Side-chain replacements in a minibinder for glutathione peroxidase

The target is glutathione peroxidase: MRKFGLVLLLCVAAGMSWAATKSIYDFTMRSIDGEQVSLGKFKGKVVLVVNVASKCGFTPQYSGLESLYEKYKDKGFVIVGVPANNFMQQEPGTDAEIKKFCTNKYNVSFPMMSKVSVLGDDKTPLYQYLTSKDTDPEFAGDIKWNFTKFLFDRNGKPVARFEPEVKPDSPEVEQAVQSALGQ

The starting binder is: SEEEKEEAMEEVGILQMKLGYMYRERGLKSEADAAAALLAEDPDITPEELEAKRRRIEELREEI

Here is the predicted structure of the unmutated complex.
Amino acid sequence: MRKFGLVLLLCVAAGMSWAATKSIYDFTMRSIDGEQVSLGKFKGKVVLVVNVASKCGFTPQYSGLESLYEKYKDKGFVIVGVPANNFMQQEPGTDAEIKKFCTNKYNVSFPMMSKVSVLGDDKTPLYQYLTSKDTDPEFAGDIKWNFTKFLFDRNGKPVARFEPEVKPDSPEVEQAVQSALGQ
Amino acid sequence: SEEEKEEAMEEVGILQMKLGYMYRERGLKSEADAAAALLAEDPDITPEELEAKRRRIEELREEI
Repeated sequence: MRKFGLVLLLCVAAGMSWAATKSIYDFTMRSIDGEQVSLGKFKGKVVLVVNVASKCGFTPQYSGLESLYEKYKDKGFVIVGVPANNFMQQEPGTDAEIKKFCTNKYNVSFPMMSKVSVLGDDKTPLYQYLTSKDTDPEFAGDIKWNFTKFLFDRNGKPVARFEPEVKPDSPEVEQAVQSALGQ
Repeated sequence: SEEEKEEAMEEVGILQMKLGYMYRERGLKSEADAAAALLAEDPDITPEELEAKRRRIEELREEI
């Protein structure tokens, strides 16, 4: 009489059950003030994630970002600024210096994160997610410069990517924000 | 004027971005090497135009 190893059926289920695609809500970042911030706190909001720098010719885009934030924040819009020094060392300062600069010169009031890497082998997990075809197939690709922008709808689904030269207060960006807010 | 400064800063941003692409894609280690590569690839840009843009960038940095 043979007894069979029916236990082998479980191996097939394990191969098929790889988890749902992560969303931006699965990430925790350090704020520019040193606090841990779960991006899950932004559930139900339209989110614009932007890598930023203080010594770039595009740094005046902080004014357009702040204007966009002030206009839509009460409708469920938030901007997450991510300082990075990857591009010509244009963000050399400490988190305290970065915060002082953007607050004093540009009145930035949207959330700012601690400085991280957004390119190369040491890029932060959020940017690994944003730039990989496996996790963000529609908007994948390395960050190419400061002020690259990713837009997410109220469910954390990526819906747009804007290259650095696209101004944050342009009709293109504003229409995308309005469309995402109407969802 | 503030409008002139803002437009000039945008031009600086575009130039810095193009130079940054050359640094990474070509492995260039200096701004001079990246500028030389841009001159070699853009037949319409002259050394005088490139030098004028460099001087404009330096003028704007003094105001920051």

All structures and effects on binding described here are computed predictions, not measurements.

1. The first variant changes G to R at position 20 and R to T at position 24. G20 grazes target M88 and W145, while R24 rests on target F87 and hydrogen-bonds to the K144 backbone. The pair is predicted to impair binding and is dropped. No reliable pose emerges; crowding at 20 or the loss of R24 could be responsible.

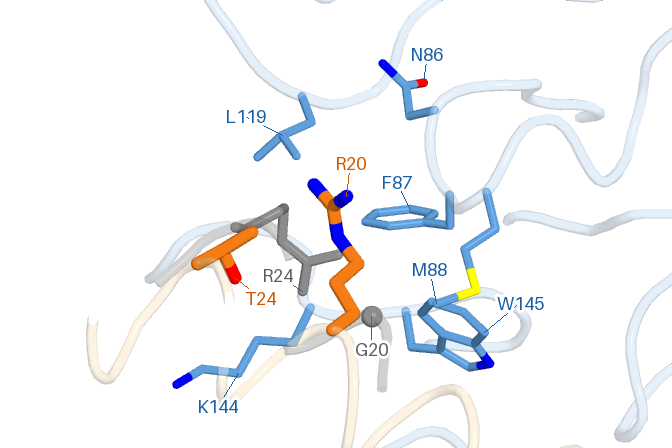
G to R at 20 and R to T at 24 near target F87, M88, K144 and W145, with old side chains gray, new ones orange and target residues blue. Dashes in these pictures mark polar contacts in a single prediction; the description keeps to bonds found in a majority of the models.

2. Q to Y at position 16 replaces a glutamine that hydrogen-bonds to target Q90 and the G57 backbone. Predicted binding is impaired, so Q16 stays. The binder cannot be placed with confidence, perhaps because the ring does not fit where the slimmer amide does.

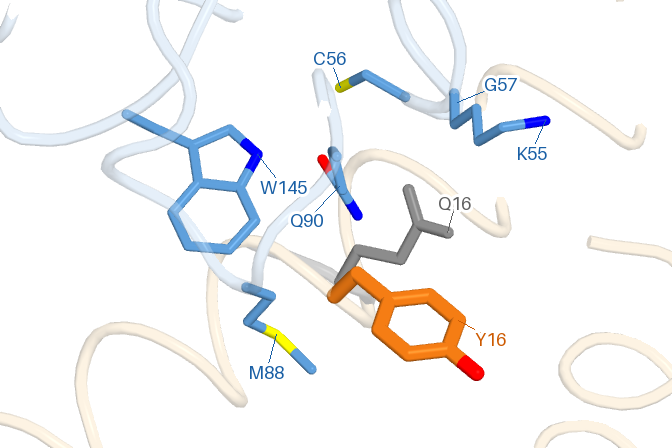
Q to Y at 16, beside target G57, Q90 and W145.

3. I to L at position 14 alters a side chain lying against target F58. Binding is predicted to be essentially unchanged, and I14 is retained. Leucine meets the same ring, suggesting that either hydrophobic shape serves.

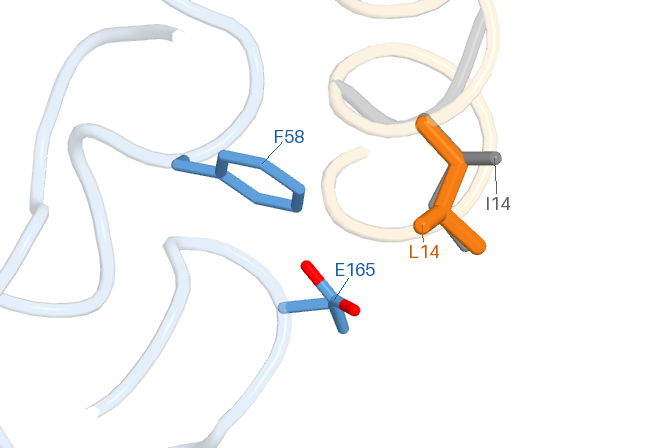
I to L at 14, with target F58 and E165.

4. This variant combines E to H at position 10 with Y to I at position 21. E10 forms a salt bridge with target K167, and Y21 lies along target K144. The combination is predicted to improve binding and becomes the working design. H10 contacts target F58, E165 and K167 and hydrogen-bonds to the E165 backbone. I21 only brushes the target, but binder E25 gains a salt bridge to target K144. Histidine's mix of ring packing and hydrogen bonding may help, although either replacement could contribute.

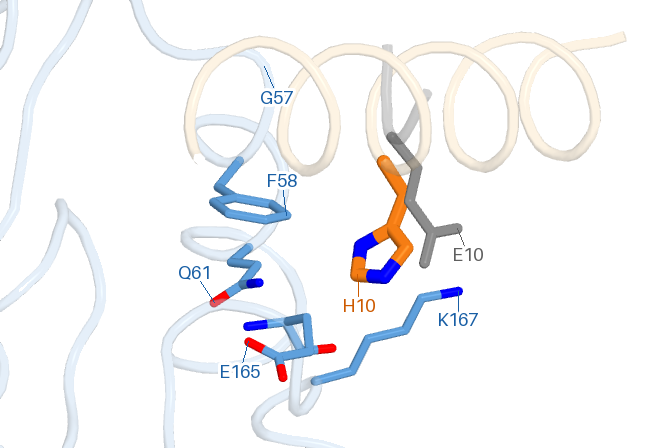
E to H at 10, among target F58, E165 and K167.

5. Three replacements come together: M to I at position 22 in the first helix, and A to R at position 52 and L to F at position 60 in the third. None of the old residues touches the target consistently. Predicted binding improves greatly, and all three are carried forward. I22 and R52 remain off the interface, whereas F60 settles on target T59 and P60. Binder R61 now hydrogen-bonds to the target K55 backbone and binder I64 reaches target F101 and K105, while binder V12 leaves target G57. The aromatic ring plausibly helps seat the third helix, though its effect is not isolated.

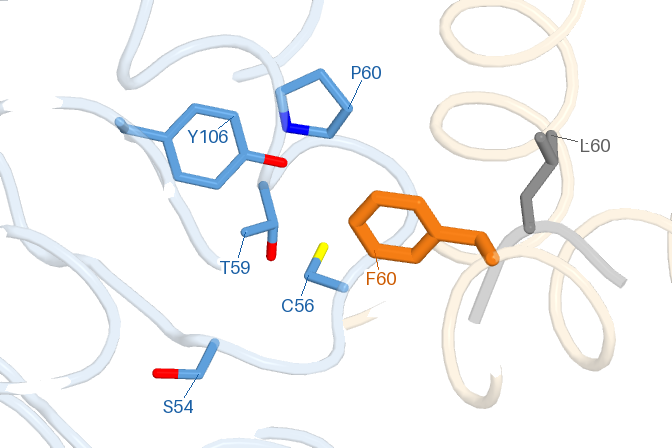
L to F at 60 near target T59 and P60, with the old binder superimposed on the new pose.

6. E to K at position 62 reverses a charge on the third helix that has no lasting target contact. The replacement is predicted to impair binding and is discarded. Lysine finds no partner either, so contacts do not explain the result.

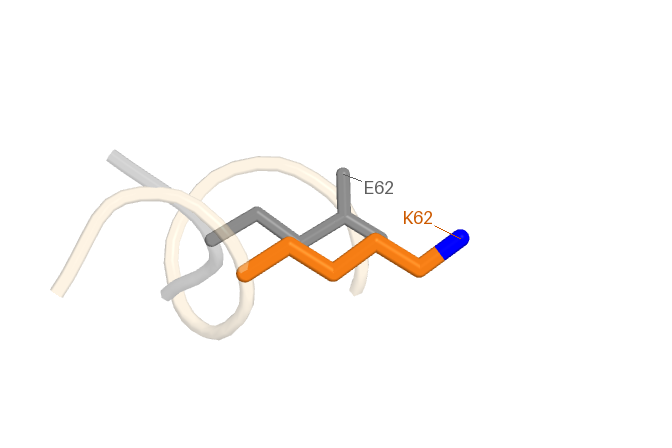
E to K at 62, with no target residue close enough to draw.

7. E to R at position 7 accompanies K to L at position 53. In the working design, E7 forms a salt bridge with target K167, and K53 lies off the interface. Modelled binding suffers, and neither replacement is kept. Neither new residue engages the target; binder F60 shifts from target T59 and P60 to K55, and binder E31 loses target M88. Placing a positive charge near target K167 is one likely cost.

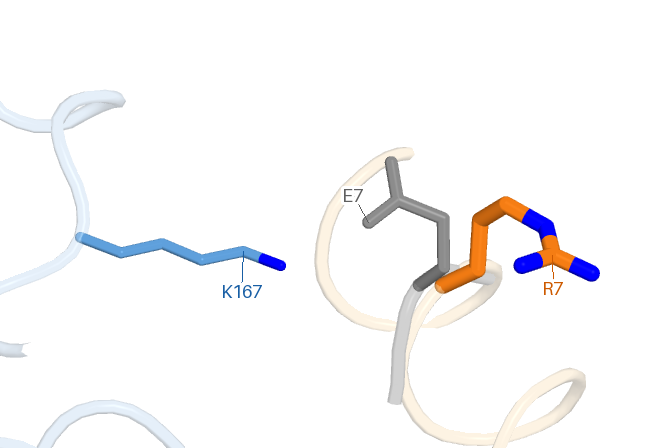
E to R at 7, with target K167.

8. H to I at position 10 and Q to R at position 16 replace residues that hydrogen-bond to the target backbone at E165 and G57, respectively. The prediction is a large impairment of binding, so both are rejected. There is no trustworthy pose to inspect, but isoleucine's side chain cannot hydrogen-bond, and arginine may be too long for its site.

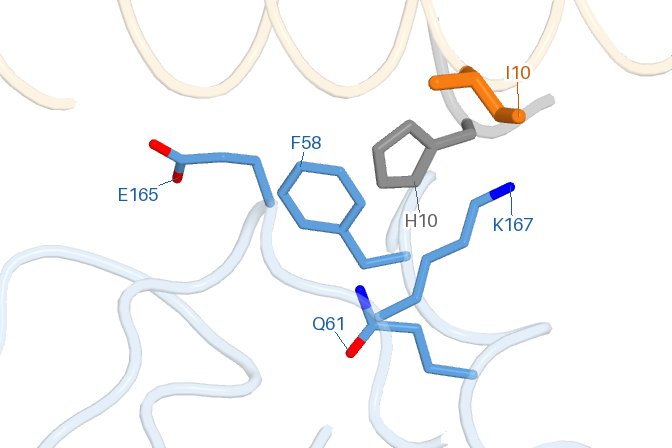
H to I at 10, near target F58, E165 and K167.

9. Here Q to H at position 16 joins E to Q at position 63. Q16 bonds to the target G57 backbone, and E63 skims target K105. Binding is predicted to weaken, leaving the working design as it is. H16 bonds to target Q90 instead, Q63 makes no stable contact, and binder I64 loses target K105. The new hydrogen bond may be a poor substitute for the old one.

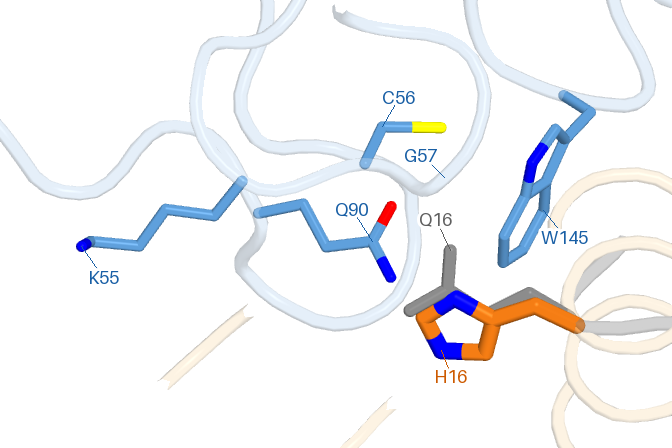
Q to H at 16, with target G57 and Q90.

10. M to A at position 9 shortens a side chain that covers target G57 and P60. This is predicted to impair binding, and methionine stays. Alanine keeps only the contact with P60, and binder F60 loses target T59 and P60. Although binder V12 regains target G57, the longer methionine probably supports packing where the first and third helices meet the target.

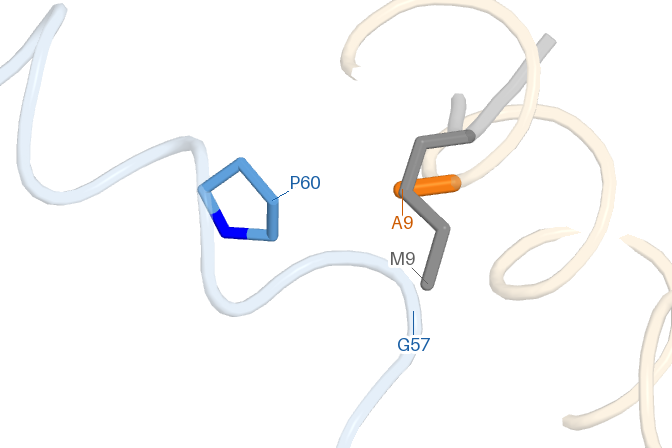
M to A at 9, beside target G57 and P60.

11. I to Q at position 64 changes the binder's terminal residue, which rests against target F101 and K105. Predicted binding is impaired, so isoleucine is retained. Glutamine touches only F101, and its polar amide is probably a poorer partner for that ring.

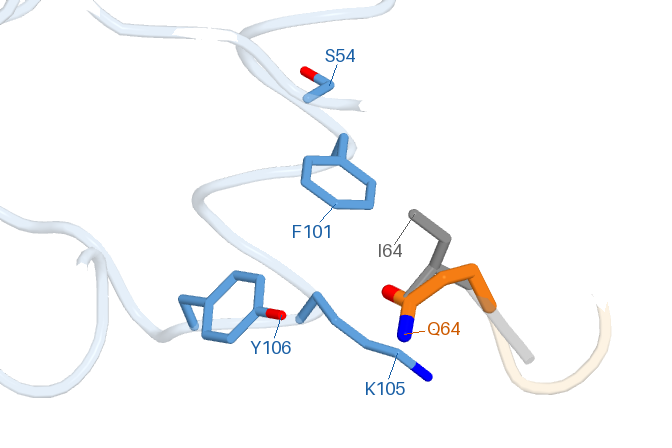
I to Q at 64, near target F101 and K105.

12. This variant makes H to M at position 10, Q to Y at position 16 and I to Q at position 57. H10 and Q16 bond to the target backbone, while I57 grazes target K55, C56 and G57. Together they are predicted to impair binding and are set aside. M10 still lies against target F58 and K167, but Y16 and Q57 make only glancing contacts. The hydrogen bonds from binder positions 10, 16 and 61 all disappear, a plausible source of the decline.

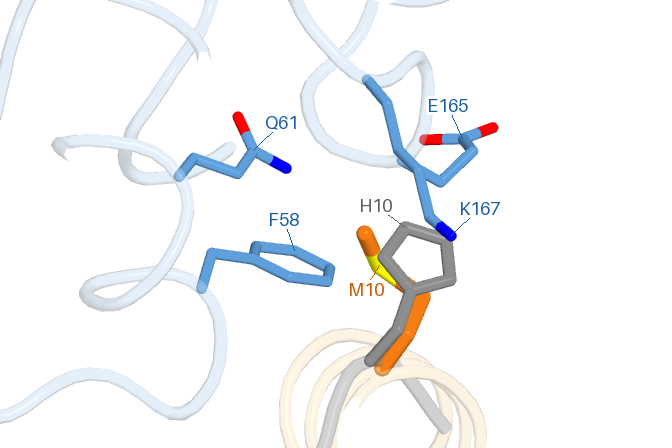
H to M at 10, with target F58, E165 and K167.

13. I to K at position 14, E to K at position 25 and I to L at position 64 are combined. I14 touches target F58 and E165, E25 pairs with target K144, and I64 meets target F101 and K105. Computed binding worsens, and the variant is dropped. K14 keeps the same neighbors, but the salt bridge from position 25 is gone, and binder L64 and F60 both move to target K55. The charge reversal and the rearranged third helix may each matter.

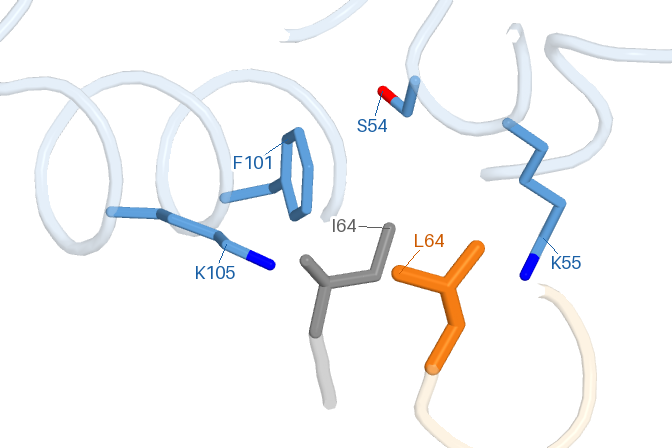
I to L at 64, among target K55, F101 and K105.

14. A to E at position 8 adds a charge at a first-helix site with no lasting target contact. It is predicted to improve binding and enters the working design. E8 also stays off the interface, and binder I64 loses target K105, so contacts offer no explanation. Longer-range electrostatics is one possibility.

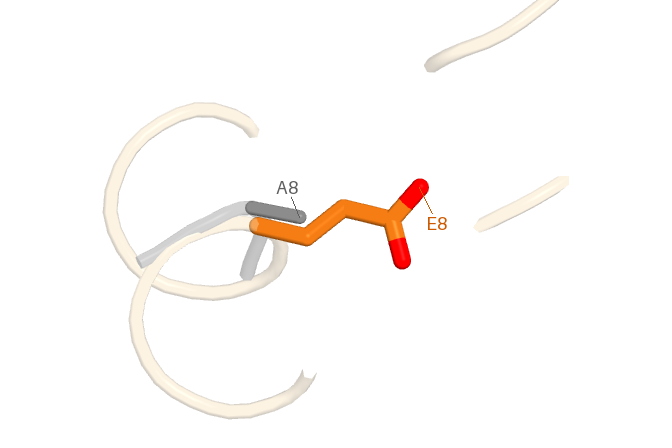
A to E at 8, with no target residue close enough to draw.

15. Q to N at position 16 is paired with M to W at position 17. Q16 bonds to the target G57 backbone and leans on W145; M17 sits among target F58, W145, P164 and E165. Predicted binding is severely impaired, and both are discarded. N16 bonds to target Q90 instead, while W17 keeps methionine's neighbors. Asparagine may be too short to reach G57, and tryptophan may crowd its site.

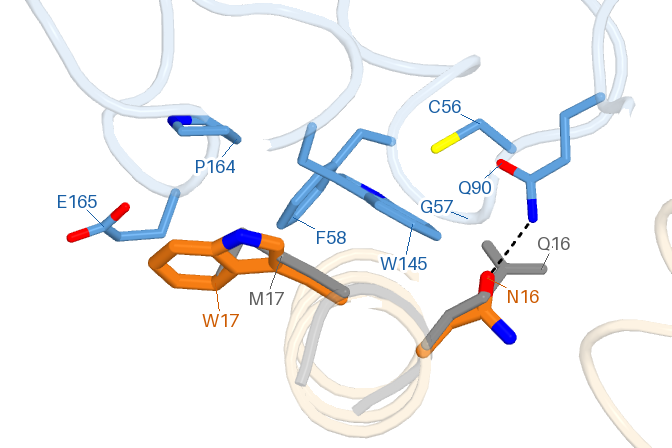
Q to N at 16 and M to W at 17, with target G57, F58, Q90 and W145.

16. H to E at position 10 and F to L at position 60 restore two starting residues. H10 contacts target F58, E165 and K167, and F60 covers target T59 and P60. The reversal is predicted to impair binding greatly and is not adopted. E10 retains only target K167, L60 merely brushes target G57, and binder E7 loses its salt bridge. This suggests that one or both rings matter, without separating their contributions.

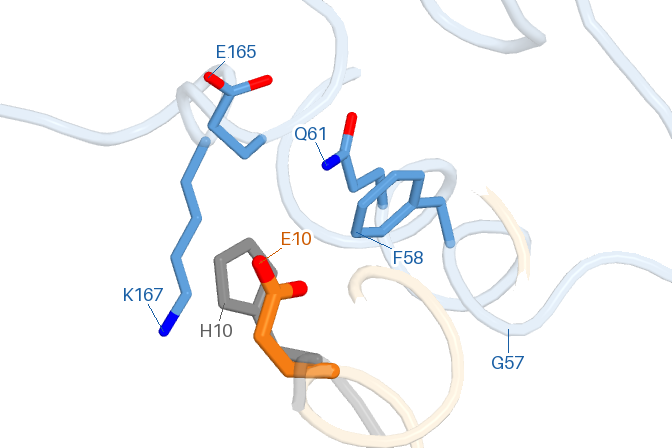
H to E at 10, beside target F58, E165 and K167.

17. R to E at position 24 comes with I to T at position 57. R24 lies on target F87 and L119 and bonds to the K144 backbone; I57 skims the target loop from K55 to G57. Binding is expected to weaken, so the working design stands. E24 only grazes target M88, and T57 has no persistent contact. Glutamate lacks arginine's reach and hydrogen-bond donors, which probably contributes.

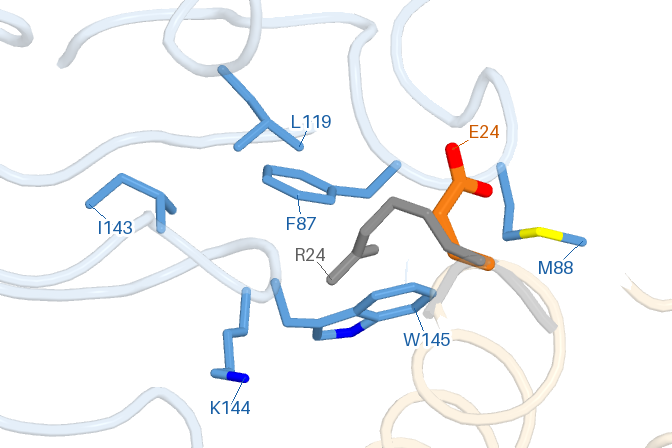
R to E at 24, near target F87, M88, L119 and K144.

18. V to I at position 12 enlarges a residue that no longer contacts the target consistently. The replacement is predicted to impair binding, and valine remains. Isoleucine gains no contact, while binder F60 loses target T59, hinting at an indirect effect on helix packing.

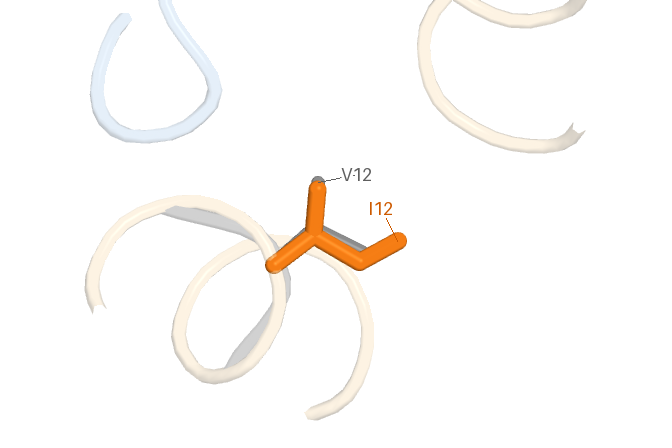
V to I at 12, with no target residue close enough to draw.

The best design is variant 14, which carries E8, H10, I21, I22, R52 and F60. Its interface is modelled with confidence, and it is predicted to bind far better than the starting design.

Its sequence is: SEEEKEEEMHEVGILQMKLGIIYRERGLKSEADAAAALLAEDPDITPEELERKRRRIEEFREEI

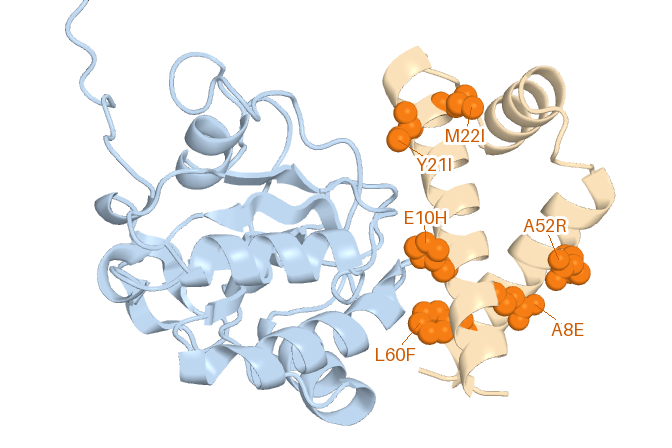
The final complex, with the target pale blue, the binder pale orange and side chains that differ from the start as orange spheres.

The predictions favor a first helix that combines hydrophobic packing with hydrogen bonds to the target backbone. The packing comes from methionine at 9 against target G57 and P60, isoleucine or leucine at 14 against target F58, and methionine at 17 against target F58 and W145. The hydrogen bonds come from binder H10, Q16 and R24, which reach target E165, G57 and K144, respectively. Glutamates at 7 and 25 complement target K167 and K144. Toward the binder's end, the favored arrangement places F60 on target T59 and P60, R61 at the target K55 backbone, and I64 on target F101.

The same predictions argue against replacing Q16, shortening M9, enlarging V12 or putting a polar amide at 64. They also prefer glutamate at 8 and 62, for reasons the contacts do not reveal. Charge reversals at 7, 24 and 25 and removal of the rings at 10 and 60 appear best avoided too, although that evidence comes only from combined replacements.